Nanobody edits against a Providencia fimbrial-type adhesion protein

The surface this nanobody covers, on a fimbrial-type adhesion domain-containing protein from Providencia, consists of several strands, the loops around them and a small piece of helix. It offers a mix of aromatic, aliphatic, polar and charged side chains. All structures and binding outcomes here are model predictions, and experiments might show something different.

Target sequence: MEKKQLRAQLCVRAGMMITLLAAPLSALAVQATFSGTLIGNSPCVVNDNDPIEVDFGDVLIRDVQGQEGSQYSRDVPYTIDCENANTSDAMNLRIGGTPTSWDGYLLRTSKANLGLQFYVDGRIYELNDDYSFSYGYEPTITVAPEGSDSLSDNDDGFFYATASLTVEYQ

Starting nanobody: EVQLVESGGGLVQPGRSLTLSCAASGFTVEYPRMGWYRQAPGKQRELVAAIDPGRTRYADSVKGRFTISRDNAKNSIYLQMNSLRPEDTALYYCAATAIVDGKLGTYWGQGTQVTVSS

A model of the two together, with the target as the first chain:
């Protein structure tokens, strides 16, 4: 890490014709150096990288068979930390997962006839869509179970589902 | 307060057509999830058709015969029922899903009777 221009001292000797070959050609000037580091946007951290857990408890099959069980709805708690974001920066939120085979809006659960409907800021949310919001004004997320017409007592038992929650700059 | 008012039910002969209407008010979201359900005596209520922003959904039993539509300016949905059959006889409900006081809920109208008499 050596700047050779400022260290060059001319050795001036009594002139020989040969001195013309060795003389560094320096102007009497001050060199200025300008430097910095360009950085890109940092990725956002959702919920401190901790899993988000939502438990519906007991859900009566008749309340969700062929319909949404809105009385079983739960809020999806989460936090967002985008280190270099400013308030009101344009962001996208996405809830990602595998949809049910019978309704592309619904997140598939371990029960083929049971899906999960998401709402973002009170609007019905299609799984895997981008939802636009402003940093600092994070949307609310609500989820409710919904069954197909084929849901029956044979589908009783524990159910689970997994999804991703992603936040990105626009 | 959320209100759903159905109209257009009646007695019709098989093969004829009928249009149901539902006017909604009192929602805080621009375009709530809305739909038509029906319940015949002694049977469970079933979805007939639903309309969301960007998509429609139909029960298999009515596909190709029934059409749901929405008029956002009137905050209303419609169900065009063509080629009616006796098994379409039911009380038809309009429903809407919306957040009220921070809680997701489904709101129902009083229902309108459709009777298809052979």
């Amino acid at each position: 890490m050596e700047k050779k221009q400022l260290r060059a001292q001319l050795c001036v000797r009594a002139g020989m014709m040969i001195t013309l070959l060795a003389a560094p050609l320096s102007a009497l000037a001050v060199q200025a150096t300008f430097s910095g580091t360009l950085i890109g946007n940092s990725p956002c951290v959702v919920n401190d990288n901790d899993p988000i857990e939502v438990d519906f408890g007991d859900v009566l099959i008749r309340d969700v068979q062929g319909q949404e069980g809105s009385q079983y709805s739960r809020d999806v708690p989460y936090t967002i930390d985008c280190e270099n974001a400013n308030t009101s920066d344009a962001m996208n939120l996405r809830i990602g997962g595998t949809p049910t085979s019978w309704d592309g809006y619904l997140l598939r659960t371990s029960k083929a006839n049971l899906g999960l409907q998401f709402y973002v800021d009170g609007r019905i949310y299609e799984l895997n869509d981008d939802y636009s919001f402003s940093y600092g004004y994070e949307p609310t997320i609500t989820v409710a179970p919904e069954g197909s017409d084929s849901l029956s007592d044979n589908d009783d038992g524990f159910f689970y589902a997994t999804a991703s929650l992603t936040v990105e700059y626009q | 307060e959320v209100q759903l008012v159905e109209s257009g039910g009646g007695l019709v002969q098989p093969g004829r057509s009928l249009t149901l209407s539902c006017a909604a008010s009192g929602f805080t979201v621009e375009y709530p999830r809305m739909g038509w359900y029906r319940q015949a005596p002694g049977k469970q209520r079933e979805l007939v058709a639903a309309i969301d922003p960007g998509r429609t959904r139909y029960a298999d039993s009515v596909k190709g015969r029934f059409t749901i539509s929405r008029d956002n300016a009137k905050n209303s949905i419609y169900l065009q029922m063509n080629s009616l059959r006796p098994e379409d006889t039911a009380l038809y409900y309009c429903a809407a899903t919306a957040i009220v006081d921070g809680k997701l809920g489904t709101y129902w109208g009083q229902g309108t009777q459709v009777t298809v008499s052979s």

Residues are numbered sequentially along each chain, not by an antibody scheme. Each mutant is made from the running best, initially the starting nanobody, and compared with it.

1. Arg55→Ile/Ile99→His. In the binder's CDR2, Arg55 forms a salt bridge with target Asp103 and rests against target Tyr105, while Ile99 in CDR3 lies on target Gly122. If the binder is given these edits, it is predicted to bind the target worse. The mutant has no reliably modelled pose. Losing a charge pair and putting a more polar group against the glycine are both plausible costs, but they cannot be separated.

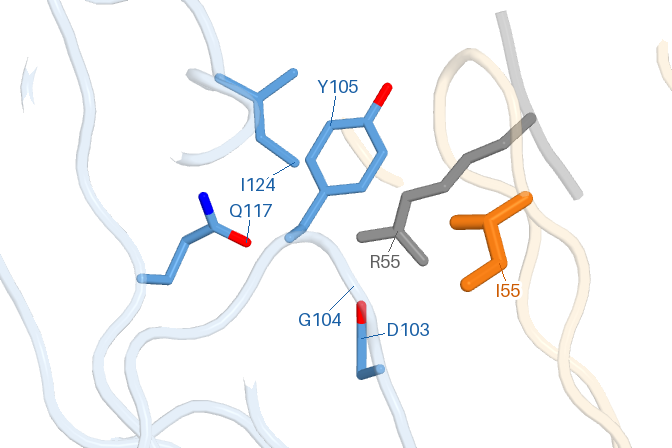
Arg55→Ile, with the old side chain in gray, the new one in orange and target residues, including Asp103 and Tyr105, in blue. Dashes in these pictures mark polar contacts in a single prediction; a bond that most other predictions lack is treated as absent in the text.

2. Pro32→Tyr/Gly54→Arg. Neither binder Pro32 in CDR1 nor Gly54 in CDR2 keeps in steady touch with the target. The modelled complex suggests that this pair tightens binding, and it becomes the running best. In a shifted pose, Tyr32 lies against target Gly122 and Arg123. Arg54 meets target Tyr105 and Ile124 and forms salt bridges with Asp103 and Glu146. Binder Tyr31 also gains a backbone hydrogen bond to target Ile124. Bringing idle positions into the interface probably explains the gain, though neither edit can take sole credit.

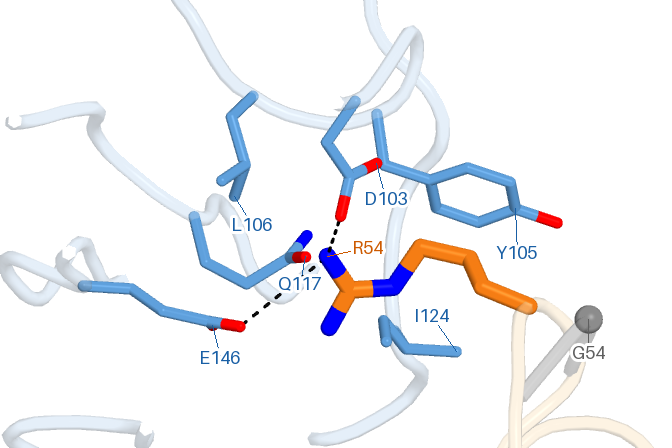
Gly54→Arg near target Asp103, Tyr105, Ile124 and Glu146, with the old binder laid onto the new pose.

3. Arg33→Lys/Arg54→Lys. Binder Arg33 pairs with target Glu68 and Glu146 and hydrogen-bonds to Tyr119, while Arg54 bridges target Asp103 and Glu146. Should the binder carry both lysines, its predicted affinity falls sharply. No dependable pose emerges. Since charge is conserved, arginine's longer reach or its broad, hydrogen-bonding guanidinium group may matter at one or both sites.

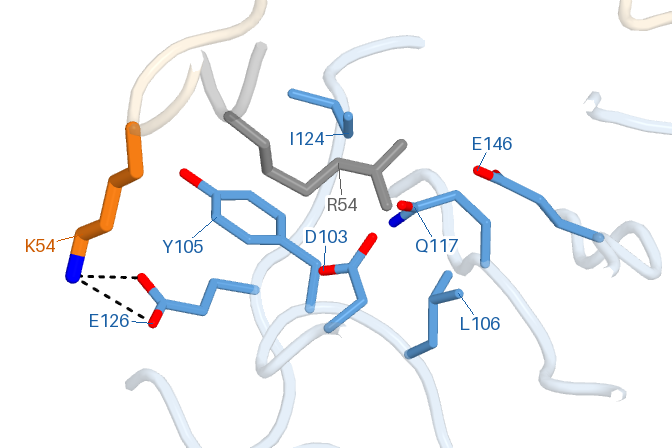
Arg54→Lys beside target Asp103, Tyr105, Ile124 and Glu146.

4. Arg57→Leu/Ala98→Leu. Binder Arg57 touches target Gln67 and forms a salt bridge with Glu146, whereas Ala98 only grazes target Gly122. Against the target, this mutant is predicted to perform worse than the running best. Its placement is uncertain. Leucine cannot replace the salt bridge at position 57, and the extra bulk at position 98 may also be hard to accommodate.

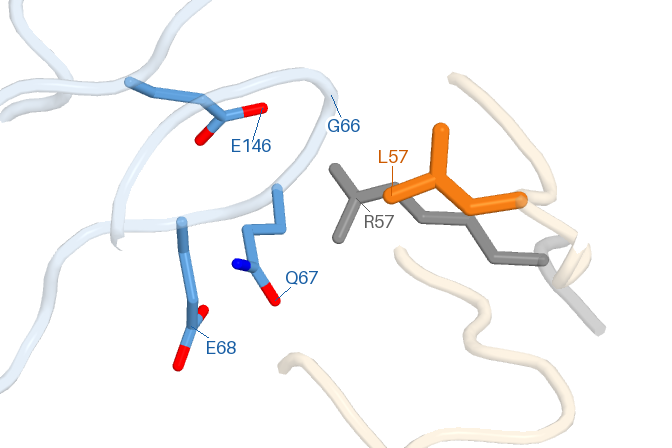
Arg57→Leu with target Gly66, Gln67, Glu68 and Glu146.

5. Arg33→Lys/Ile99→Phe. Binder Arg33 engages target Glu68, Glu146 and Tyr119, and Ile99 sits against target Asp121 and Gly122. With these edits in place, the target is expected to be engaged less well than by the running best. Lys33 keeps the salt bridges but hydrogen-bonds to target Gln117 instead of Tyr119, and Phe99 covers target Tyr119, Gly122 and Thr142. The pose moves, and binder Arg55 loses its bridge to target Glu146. With contacts both gained and lost, the cause of the decline is unclear.

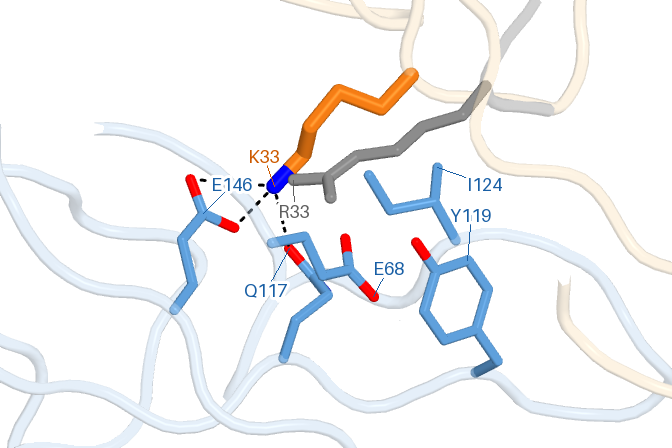
Arg33→Lys among target Glu68, Gln117, Tyr119 and Glu146.

6. Asp52→Pro/Arg54→Gln. Binder Asp52 leans on target Ile124, which Arg54 also touches while pairing with target Asp103 and Glu146. If these edits are made, predicted binding is far poorer. The complex cannot be modelled with confidence. Glutamine gives up the positive charge facing the acids, and proline may distort the CDR2 backbone, so either could be responsible.

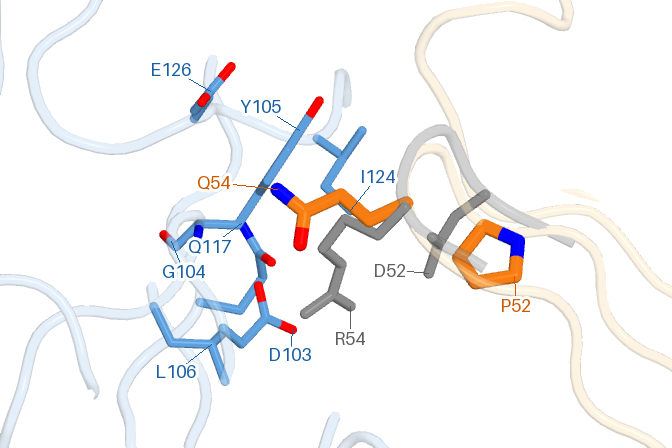
Asp52→Pro/Arg54→Gln laid onto the earlier design's pose, near target Asp103, Tyr105 and Ile124.

7. Arg57→Asn. This edit replaces the binder arginine that rests on target Gln67 and pairs with Glu146. Given asparagine here, the binder is expected to bind the target much worse. There is no trustworthy pose to inspect, but the loss traces to this position alone. In this design, a short neutral amide apparently cannot stand in for a long cation reaching the target's acidic surface.

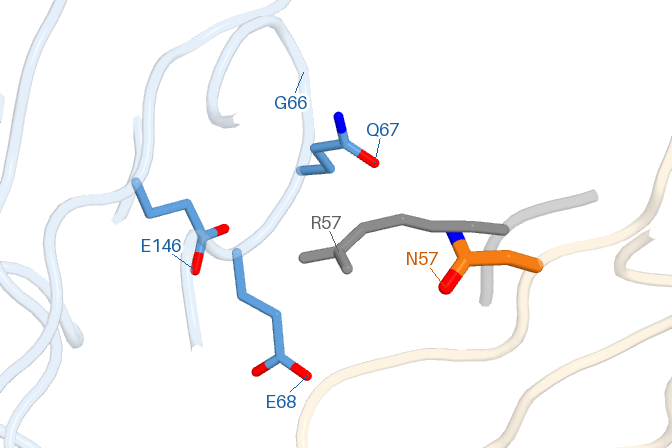
Arg57→Asn near target Gln67, Glu68 and Glu146.

8. Tyr32→Asn. The ring of binder Tyr32 lies against target Gly122 and Arg123. The modelled complex suggests that this edit leaves binding about the same, so the running best keeps Tyr32. Asn32 merely brushes target Gly122 and Ile124, and as the pose adjusts, binder Arg33 trades target Glu68 for Asp103. The ring thus seems dispensable. The gain in mutant 2 may owe more to Arg54, or to removing the proline.

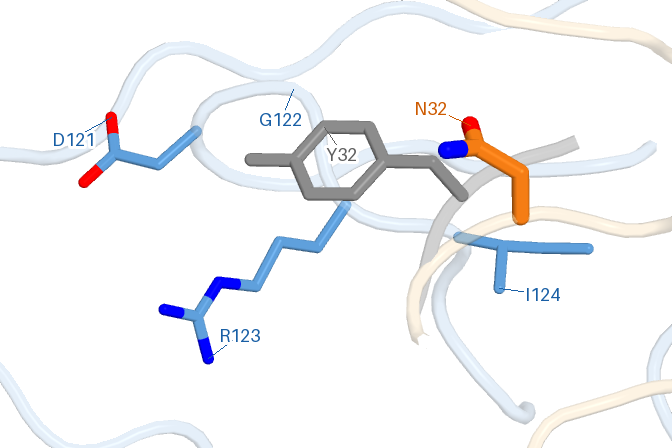
Tyr32→Asn beside target Gly122, Arg123 and Ile124.

9. Tyr31→Lys. Binder Tyr31 rests on target Arg123, and its backbone hydrogen-bonds to that of target Ile124. Should the binder carry lysine here, its computed affinity falls. No pose is well supported. Lysine could in principle make the same backbone bond, so the likelier problem is its side chain, which swaps an aromatic surface for a positive charge next to the target's arginine.

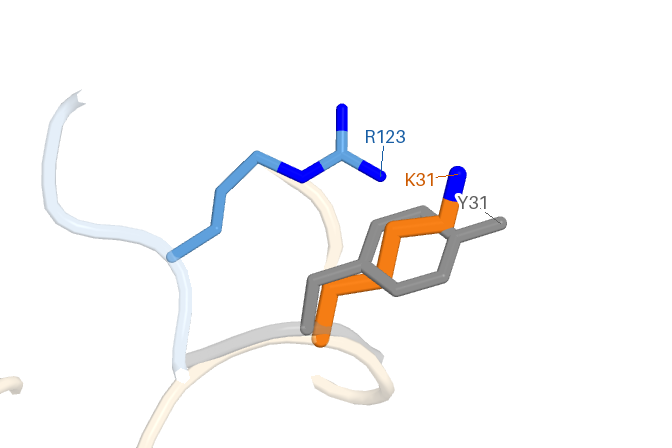
Tyr31→Lys next to target Arg123.

10. Arg55→Ser. Binder Arg55 now forms salt bridges with target Asp103 and Glu146. Against the target, this mutant is predicted to perform far better than the running best, and it takes that place. Ser55 only skims target Tyr105, but the pose shifts. Binder Arg33 leaves target Glu68 for Asp103, and binder Tyr32 gains contact with target Tyr119 and a hydrogen bond to the Gly122 backbone. Binder arginines 33, 54, 55 and 57 may have been crowding around the same acids, so that removing this one lets the others settle.

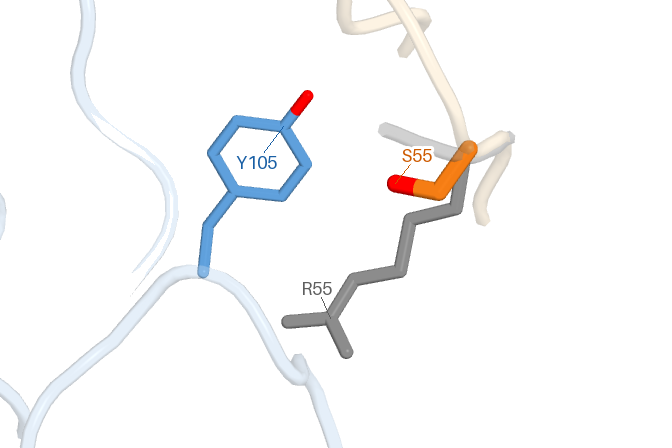
Arg55→Ser near target Tyr105, with the old binder laid onto the new pose.

11. Ile99→Glu/Leu104→Thr. In CDR3, Ile99 covers target Tyr119 and Gly122, and Leu104 fits against target Ser70, Ser73 and Tyr119. With these edits in place, the target is predicted to be engaged far more weakly than by the running best. Modelling finds no convincing arrangement. Both edits reduce the nonpolar surface around target Tyr119, and burying a glutamate without a partner would probably be costly.

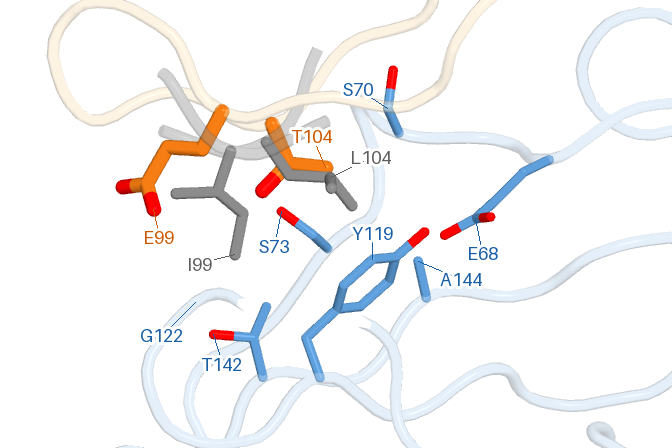
Ile99→Glu/Leu104→Thr laid onto the earlier design's pose, with target Ser70, Ser73, Tyr119 and Gly122.

12. Arg57→Val. In the current pose, binder Arg57 lies against target Trp102 and bridges Asp103 and Glu146. If this edit is made, binding is expected to be much poorer. Val57 scarcely reaches the tryptophan, and binder Arg33 loses a hydrogen bond to target Gln117. As with mutant 7, the likely cost is removing a cation that is paired with this acidic patch.

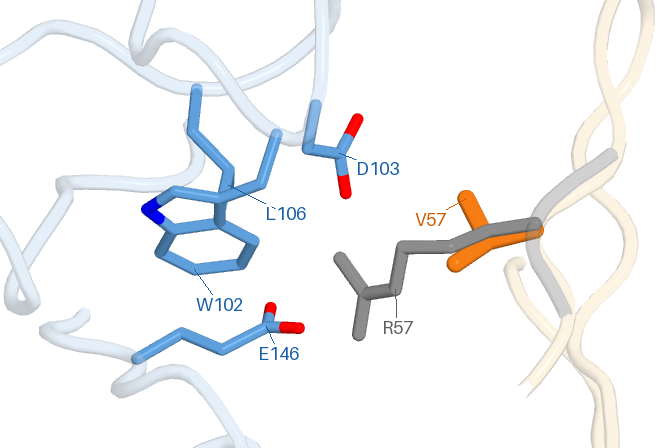
Arg57→Val with target Trp102, Asp103 and Glu146.

13. Asp52→Lys/Ile99→Phe. Binder Asp52 touches target Tyr105 and sits close to the like charge of Asp103, while Ile99 rests on target Tyr119 and Gly122. Given this pair, the binder is predicted to bind far better, and the mutant becomes the running best. Lys52 forms salt bridges with target Asp103 and Glu146, hydrogen-bonds to Gln117 and runs along Tyr105 and Ile124. Phe99 adds contact with target Thr142. Binder Arg33 and Arg57 both release target Asp103. Turning repulsion into attraction is a plausible explanation, although the phenylalanine's share is unknown.

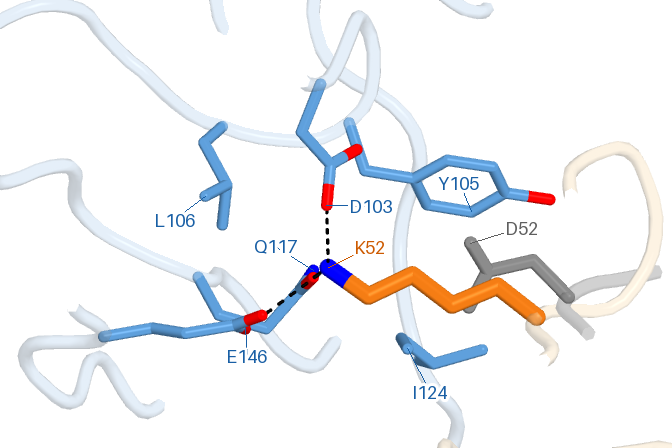
Asp52→Lys among target Asp103, Tyr105, Gln117, Ile124 and Glu146.

14. Arg57→Asn. Binder Arg57 still lies on target Trp102, and its salt bridge is now with Asp149. The modelled complex suggests that this edit makes little difference to binding, and the running best keeps Arg57. Asn57 makes only glancing contact with the tryptophan. The same edit is very costly in mutant 7, so context matters: with binder Lys52 serving target Asp103 and Glu146, the arginine probably has a more peripheral role.

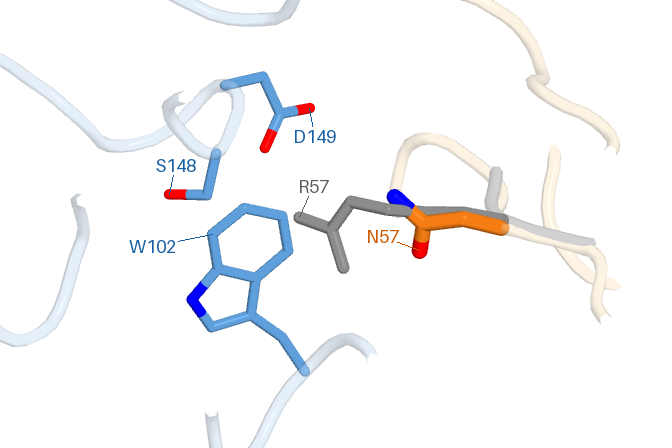
Arg57→Asn near target Trp102, Ser148 and Asp149.

15. Lys52→Ile. Binder Lys52 makes polar contacts with target Asp103, Glu146 and Gln117 and lies along Tyr105 and Ile124. Should the binder carry isoleucine here, its predicted affinity drops steeply. Ile52 retains the contact with target Tyr105 and Ile124 but none of the polar bonds. Binder Arg33 and Arg57 return to target Asp103, while binder Arg54 and Ser55 no longer rest on target Tyr105. Lysine's charged tip therefore seems to supply something that nonpolar contact and neighbouring arginines cannot replace.

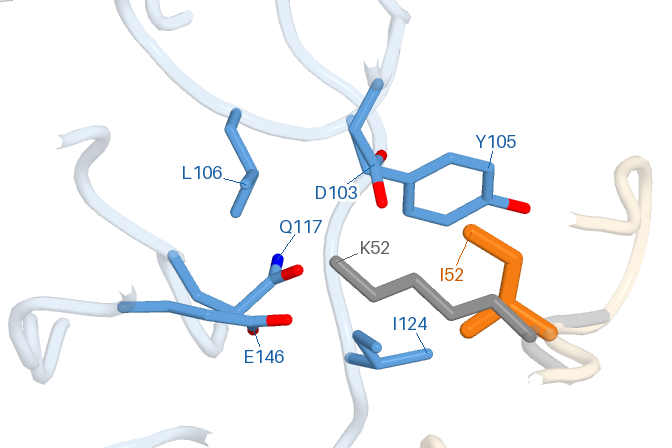
Lys52→Ile beside target Asp103, Tyr105, Gln117, Ile124 and Glu146.

The best design overall is mutant 13, which is predicted to bind far better than the start and has a confidently modelled interface. It carries Pro32→Tyr/Asp52→Lys/Gly54→Arg/Arg55→Ser/Ile99→Phe.

Final nanobody: EVQLVESGGGLVQPGRSLTLSCAASGFTVEYYRMGWYRQAPGKQRELVAAIKPRSTRYADSVKGRFTISRDNAKNSIYLQMNSLRPEDTALYYCAATAFVDGKLGTYWGQGTQVTVSS

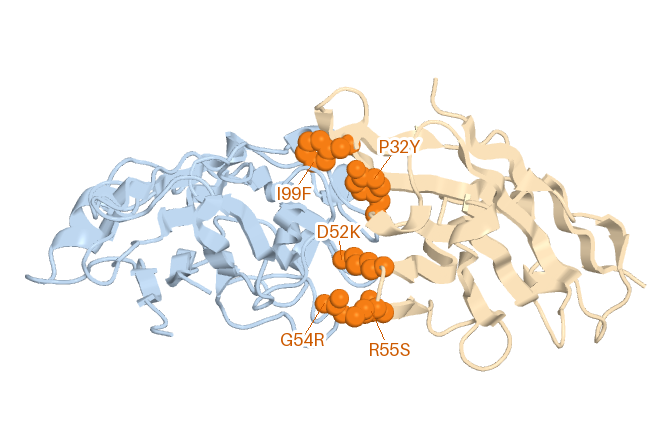
The whole final complex, with the target in pale blue, the binder in pale orange and the side chains that differ from the start as orange spheres.

The predictions favor, above all, well-placed positive charge at target Asp103 and Glu146. Binder Lys52 supplies it, supported by Arg33. Binder Arg54, never edited alone, ends up against target Tyr105 and paired with target Glu126 and Asp129. More charge is not always better, since binder position 55 does far better with a small, neutral serine than with arginine. Position 57 favors arginine while it serves the central acids, but tolerates asparagine in the final design.

Beside the acidic patch, the predictions favor aromatic or aliphatic cover: binder Tyr31 against target Arg123, and binder Phe99 and Leu104 around target Tyr119, although the evidence for those two comes only from paired edits. Binder position 32 accepts either tyrosine or asparagine. The changes to avoid are a purely nonpolar residue at binder position 52, lysine at 31, lysines replacing both Arg33 and Arg54, and polar residues at 99 and 104 together.